# Substitutions in a minibinder against ribosomal RNA large subunit methyltransferase H

The target is bacterial ribosomal RNA large subunit methyltransferase H: MKIRLLCVGRLSEAYLRDGADEFLQRVRRYLPTDVVELKEEKIGGRRPDIARIREREGERLLAKISDGSCLIVLDERGRGMTSPQLAGFLEEHMVHATPALDFVIGGPYGVSDAVRQRATLVLSLSKLTLTHQMARLFLLEQLYRAMTIVRNEPYHNR

The starting design is a 94-residue minibinder: SFFFLLSLFSSSSGESSYERLLSILFALHDVFEDLKEQAGDEDRDDIRELRRLFRRLFRLFFRHGGYINPDIRHLIRKIIEIIRRILRRRRNHQ

Structure prediction before any mutation:
């Protein structure tokens, strides 16, 4: 089983890139993990055409989904999971030999309805409103945390 | 947003040190994005300083565990002081 992060946009600050690299390397100790970064759409100039931006970003995201993958869309309105629940979710897919878990992080305007309708699961990582850049960092931290729980290794304090 | 940051930093609740620090990092990032969006030329040096302090803070958090130690606390206090300076400057321009 491999993990893929399909992310719209780049990490704009060194402190975000440093943190994401740290946790990406830690997750890779357990599972093959790739980050696919797609370009943000800029349509409408000074008045962004949000619907068209979501549609174009959604088309690009859908084109990148792995065949036979479990698609998880990150959305603040999604289902919440505790760290032990996320660990159980990962372990179940490892046991069933799911080829890939594809996690989608939309751009600043979120994902299209087409992407959401394709999702196996719509997941909320936090009750806090996160920027899409912080969501990437936090997802990687949460994936590492979940894997330490699966492997019964010290890191998770709750 | 800044108000929520201050309340999180001053809290001594029963939350784990890791979870509280993580919430503070989320709030700090959110405030910093707002400040950059509204920044003028007069804020340039303060924004550059915030970038340096954020990079140091996040590095300490991710490399040395998730608890608030004196170094992390000192960095957060410095960041809050700079944020206050920027916000005061903007109030004076209203």
């Amino acid at each position: 089983m491999k993990i893929r992060l399909l992310c719209v946009g780049r990490l704009s600050e060194a402190y975000l890139r440093d943190g994401a690299d740290e946790f990406l390397q830690r997750v890779r100790r357990y599972l093959p993990t790739d980050v696919v970064e797609l370009k943000e759409e800029k349509i409408g100039g000074r008045r962004p055409d949000i619907a068209r931006i979501r549609e174009r970003e959604g088309e690009r995201l859908l084109a990148k989904i792995s065949d036979g993958s479990c698609l998880i869309v990150l959305d603040e309105r999604g289902r919440g999971m505790t760290s032990p629940q996320l660990a159980g979710f990962l372990e179940e897919h490892m046991v069933h030999a799911t080829p890939a878990l594809d996690f989608v992080i939309g751009g600043p305007y979120g994902v299209s309805d087409a992407v959401r309708q394709r999702a196996t699961l719509v997941l909320s990582l936090s009750k806090l409103t996160l920027t899409h850049q912080m969501a990437r960092l936090f997802l990687l931290e949460q994936l590492y945390r979940a894997m330490t729980i699966v492997r019964n290794e010290p890191y998770h304090n709750r | 947003s800044f108000f929520f940051l201050l309340s999180l930093f001053s809290s001594s609740s029963g939350e784990s040190s890791y979870e509280r620090l993580l919430s503070i990092l989320f709030a700090l990032h959110d405030v910093f994005e707002d400040l950059k969006e509204q920044a003028g030329d007069e804020d340039r040096d303060d924004i550059r300083e915030l970038r340096r302090l954020f990079r140091r803070l996040f590095r300490l958090f991710f490399r040395h565990g998730g608890y608030i130690n004196p170094d992390i606390r000192h960095l957060i206090r410095k960041i809050i002081e700079i944020i206050r300076r920027i916000l005061r400057r903007r109030r004076n321009h209203q």

Binder helices 2 and 3 lie against a largely helical site. The target presents E13, Y15 and D18 on one side, a nonpolar stretch formed by L128, L130, M134, L137 and F138, and then the charged E141 and R145. All structures and binding outcomes here are computed predictions, not measurements. Each variant is built on, and compared with, the best design so far, called the parent sequence.

## 1. F32->K/E33->F

Binder F32 rests on target Y15, while binder E33 sits near the like-charged target E13. The pair is computed to bind far more weakly and is dropped. K32 keeps the Y15 contact and forms a salt bridge with E13, but F33 finds no stable partner and binder H29 lets go of target T131. Either substitution could be responsible.

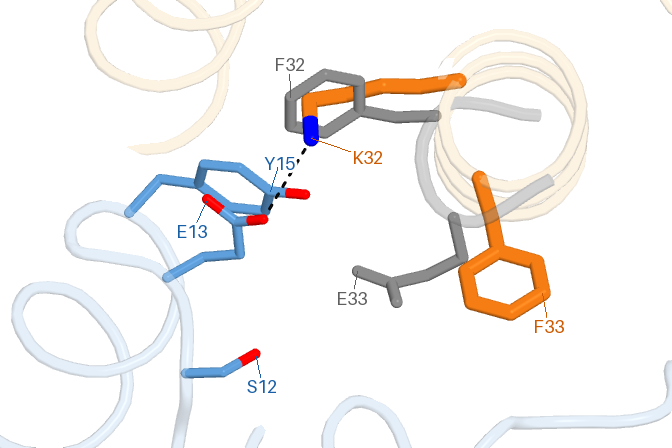
F32->K/E33->F near target S12, E13 and Y15, with old side chains gray, new ones orange and target residues blue. In every panel, a dashed line is a polar contact in that particular model; the description keeps to bonds found in a majority of the models.

## 2. L25->F/R55->I

Binder L25 makes no lasting target contact, whereas R55 lies against target A14 and Y15 and pairs with D18. With both replaced, the binder is predicted to bind much less readily, so the parent sequence stays. F25 is no more engaged than the leucine, and I55 retains only Y15. Leaving D18 without its polar partner is a likely cost.

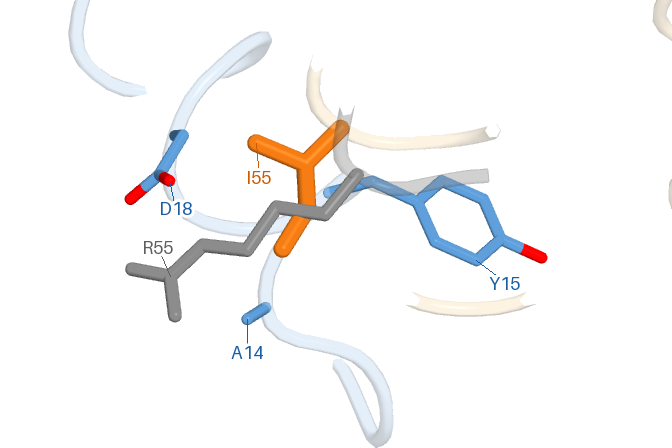
R55->I beside target A14, Y15 and D18.

## 3. R51->Y/R59->H

Binder R51 forms a salt bridge with target E13, and R59 grazes target D18. The modelled outcome is a loss of binding, and neither substitution is kept. Y51 touches E13 and Y15 but carries no charge, which may explain the result. H59 has no steady contact, and binder H29 again loses target T131.

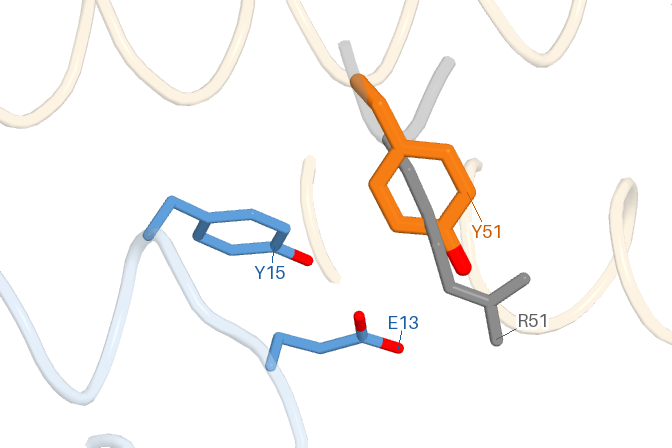
R51->Y beside target E13 and Y15.

## 4. L25->M/F26->L

Binder L25 has no regular partner, but F26 nestles among target L128, L130, M134 and F138. Computed binding is weaker, and the variant is set aside. M25 adds no contact, and L26 falls short of F138, suggesting that leucine is too small for this surface.

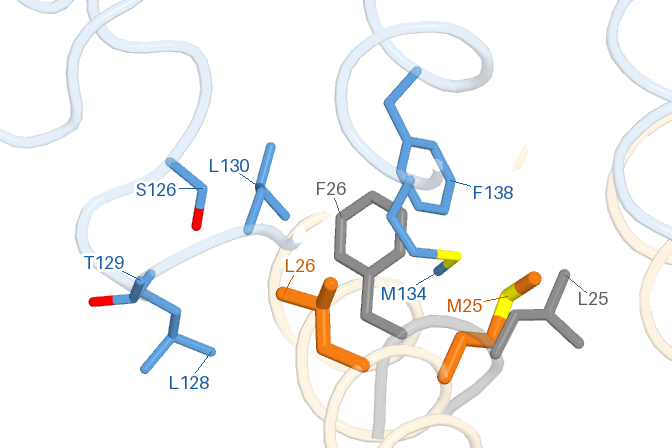
L25->M/F26->L with target L128, L130, M134 and F138.

## 5. L22->V/R55->H

Binder L22 leans on target F138, and R55 makes its salt bridge with target D18. The binder is now predicted to bind more readily, and this becomes the parent sequence. V22 still meets F138, while H55 hydrogen-bonds to D18 and keeps target A14 and Y15. Binder F4 also reaches target L128. A hydrogen bond seems sufficient for D18, although the gain cannot be assigned to either substitution.

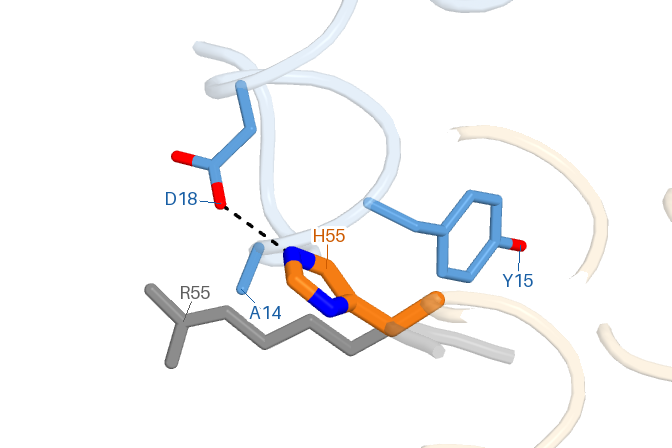
R55->H beside target A14, Y15 and D18.

## 6. H29->D/D30->V

Binder H29 hydrogen-bonds to target Y15 and T131 and touches M134; D30 has no consistent partner. The expected outcome is a gain in binding, and both substitutions carry forward. D29 gives up the Y15 bond but holds T131 and M134, and V30 meets target T129. A carboxylate is a good acceptor for a threonine hydroxyl and valine adds packing, so either may help.

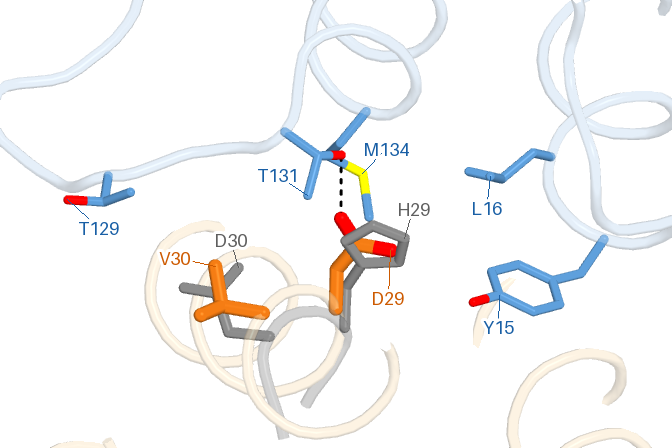
H29->D/D30->V with target Y15, T129, T131 and M134.

## 7. V22->F/D29->L

Binder V22 touches target F138, and D29 hydrogen-bonds to target T131. Computed binding is essentially unaltered, so the parent sequence stands. The binder shifts position, with F22 reaching target F23, F138 and E141, and L29 lying on target Y15 and M134. Binder E19 gains a salt bridge to target R145, while binder Y18 loses E141 and the T131 bond disappears. These gains and losses may cancel.

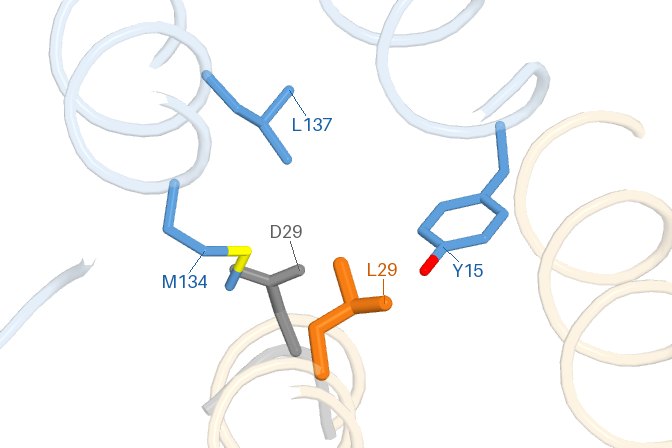
D29->L near target Y15, M134 and L137, with the old binder superimposed on the new pose.

## 8. Y18->E/F26->H

Binder Y18 hydrogen-bonds to target E141 and Q142, and F26 covers the nonpolar patch around target L130. This variant is predicted to bind less readily and is discarded. E18 pairs with target R145 but brings a negative charge close to E141, and H26 loses target S126 and M134. Repulsion and poorer nonpolar packing are both plausible causes.

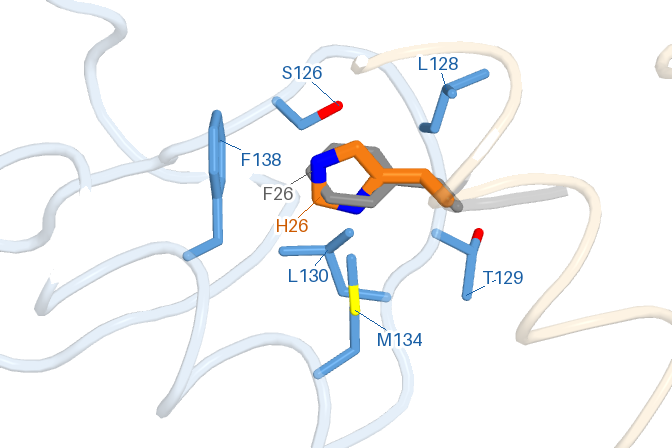
F26->H among target S126, L128, L130, M134 and F138.

## 9. F32->L/F54->L

Both binder phenylalanines lie against target Y15. The modelled outcome is no real change in binding, and the parent sequence is retained. Both leucines still reach Y15, and L32 adds target E13, though binder D29 and V30 lose some packing. Apparently neither position strictly needs an aromatic ring.

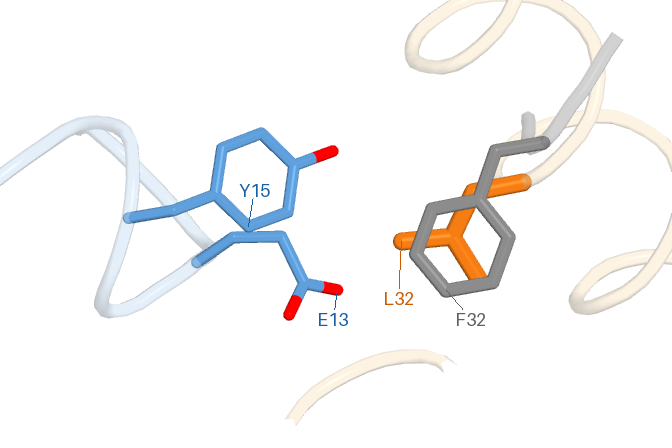
F32->L beside target E13 and Y15.

## 10. F32->R/F58->Q

Binder F32 touches target Y15, and F58 spans target Y15, M134 and L137. Computed binding is far weaker, and the pair is rejected. The binder cannot be placed reliably, so there are no new contacts to read. Polar side chains probably suit this nonpolar packing poorly.

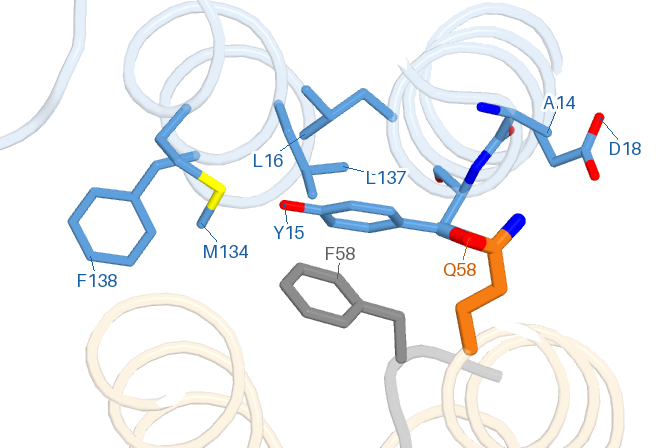
F58->Q with target Y15, M134, L137 and F138.

## 11. F32->V/R51->G

Binder F32 sits on target Y15, and R51 pairs with target E13. After substitution the binder is expected to bind far less readily, and the parent sequence stays. No dependable binding geometry emerges. Glycine cannot make the salt bridge and may loosen helix 3, while valine may be too short for Y15.

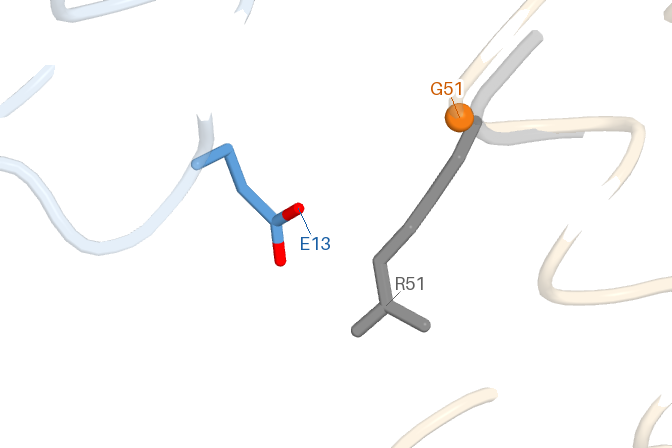
R51->G beside target E13.

## 12. F54->Y/F62->I

Binder F54 contacts target Y15, while F62 lies on target G19, F23 and L137, with a backbone hydrogen bond to R26. The predicted outcome is a gain in binding, giving a new parent sequence. Y54 stays on Y15, and I62 exchanges L137 for target E22 while keeping the rest. Binder F61 now meets target F23, and binder F32 meets target E13. The smaller isoleucine may let its neighbours settle closer, but its effect is not separated from that of Y54.

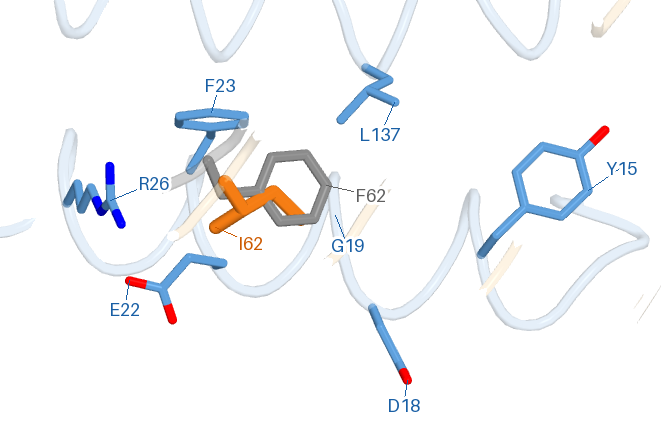
F62->I with target G19, E22, F23, R26 and L137.

## 13. F32->N/G66->A

Binder F32 contacts target E13 and Y15, and G66, in a loop, brushes target R158. The calculation gives much weaker binding, and neither substitution is kept. The modelled complex is too uncertain for contacts to explain this. Asparagine may cover Y15 poorly, or alanine may strain the loop.

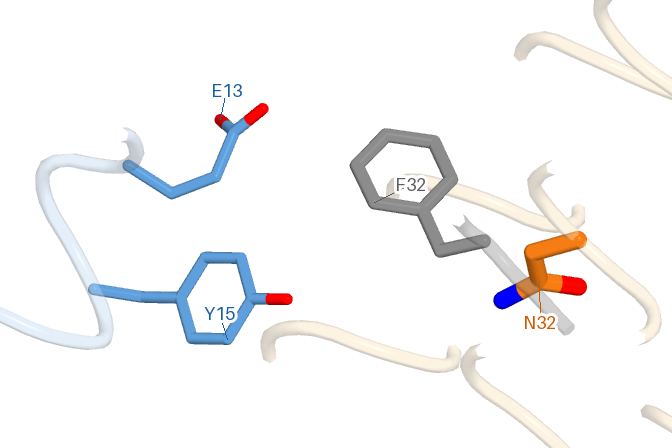
F32->N beside target E13 and Y15.

## 14. D29->F/R51->L

Binder D29 now hydrogen-bonds to both target Y15 and T131, and R51 still pairs with target E13. The variant is predicted to bind much less readily and is dropped. F29 lies on target L16 and M134, and L51 on Y15, with those polar links gone. Binder F32 also loses its contacts, and H55 its bond to target D18. The new nonpolar packing seemingly cannot make up for this wider disruption.

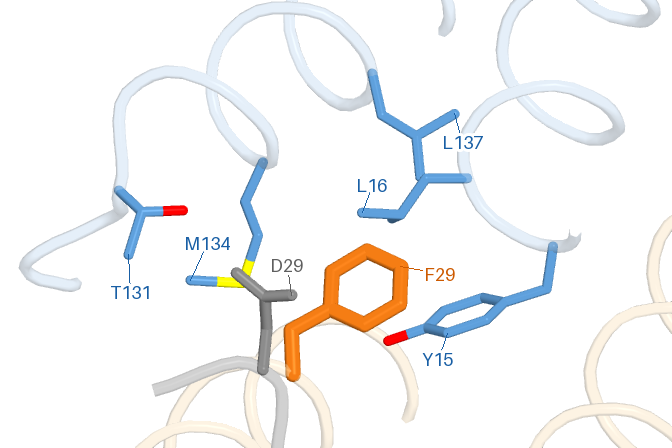
D29->F with target Y15, L16, T131 and M134.

## 15. E33->K/F58->N

Binder E33 only skims target S12 and T131, whereas F58 sits against target Y15, M134 and L137. The computed outcome is a large loss of binding, leaving the parent sequence unchanged. No trustworthy placement is found. As in variant 10, removing the F58 ring is a likely cause, though the charge reversal may contribute.

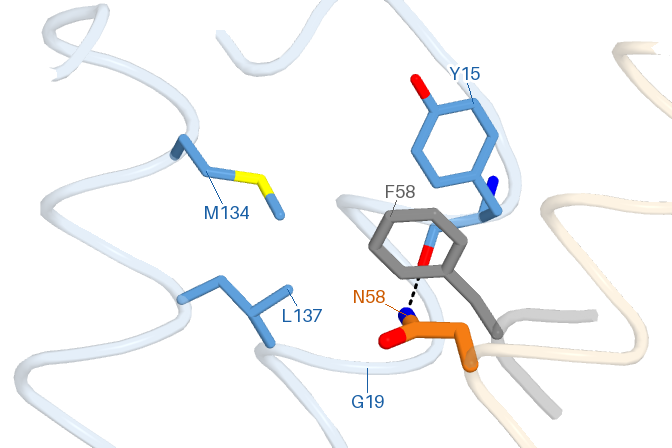
F58->N with target Y15, G19, M134 and L137.

## The resulting design and what the target wants

The best design carries L22->V/H29->D/D30->V/F54->Y/R55->H/F62->I. It has a confidently modelled interface and is predicted to bind far better than the starting design.

Its sequence is: SFFFLLSLFSSSSGESSYERLVSILFALDVVFEDLKEQAGDEDRDDIRELRRLYHRLFRLFIRHGGYINPDIRHLIRKIIEIIRRILRRRRNHQ

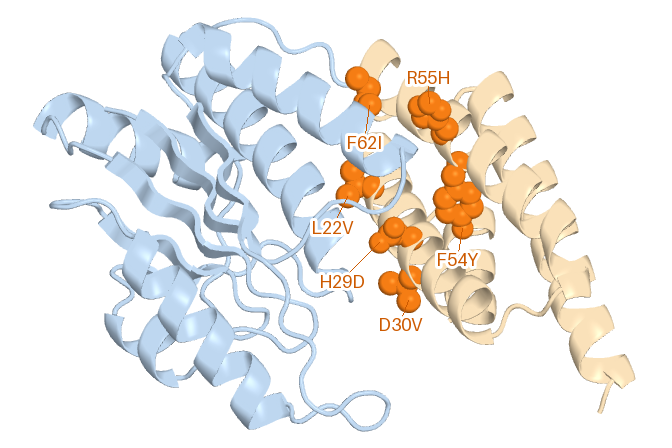
The whole final complex, with the target pale blue, the binder pale orange and the substituted side chains as orange spheres.

Because substitutions come in pairs, preferences at single positions are inferences. The predictions favor a nonpolar core, with binder F26 on target L128, L130, M134 and F138, and binder F58 across target Y15, M134 and L137. They also favor bulky cover for Y15 from binder positions 32 and 54, where aromatic rings serve and leucine is tolerated. Smaller branched side chains suffice at binder positions 22 and 62, and valine is accommodated at 30.

Around this core, the models favor matched polar partners: binder R51 for target E13, a hydrogen-bonding residue such as histidine at 55 for target D18, aspartate at 29 for target T131 and Y15, and tyrosine at 18 for target E141 and Q142. Binder K36 also pairs with E13, but no variant tests it. On the binder, the predictions argue against polar or short side chains at 32, polar ones at 58, replacing the phenylalanine at 26, removing the positive charge at 51, and placing an acid at 18.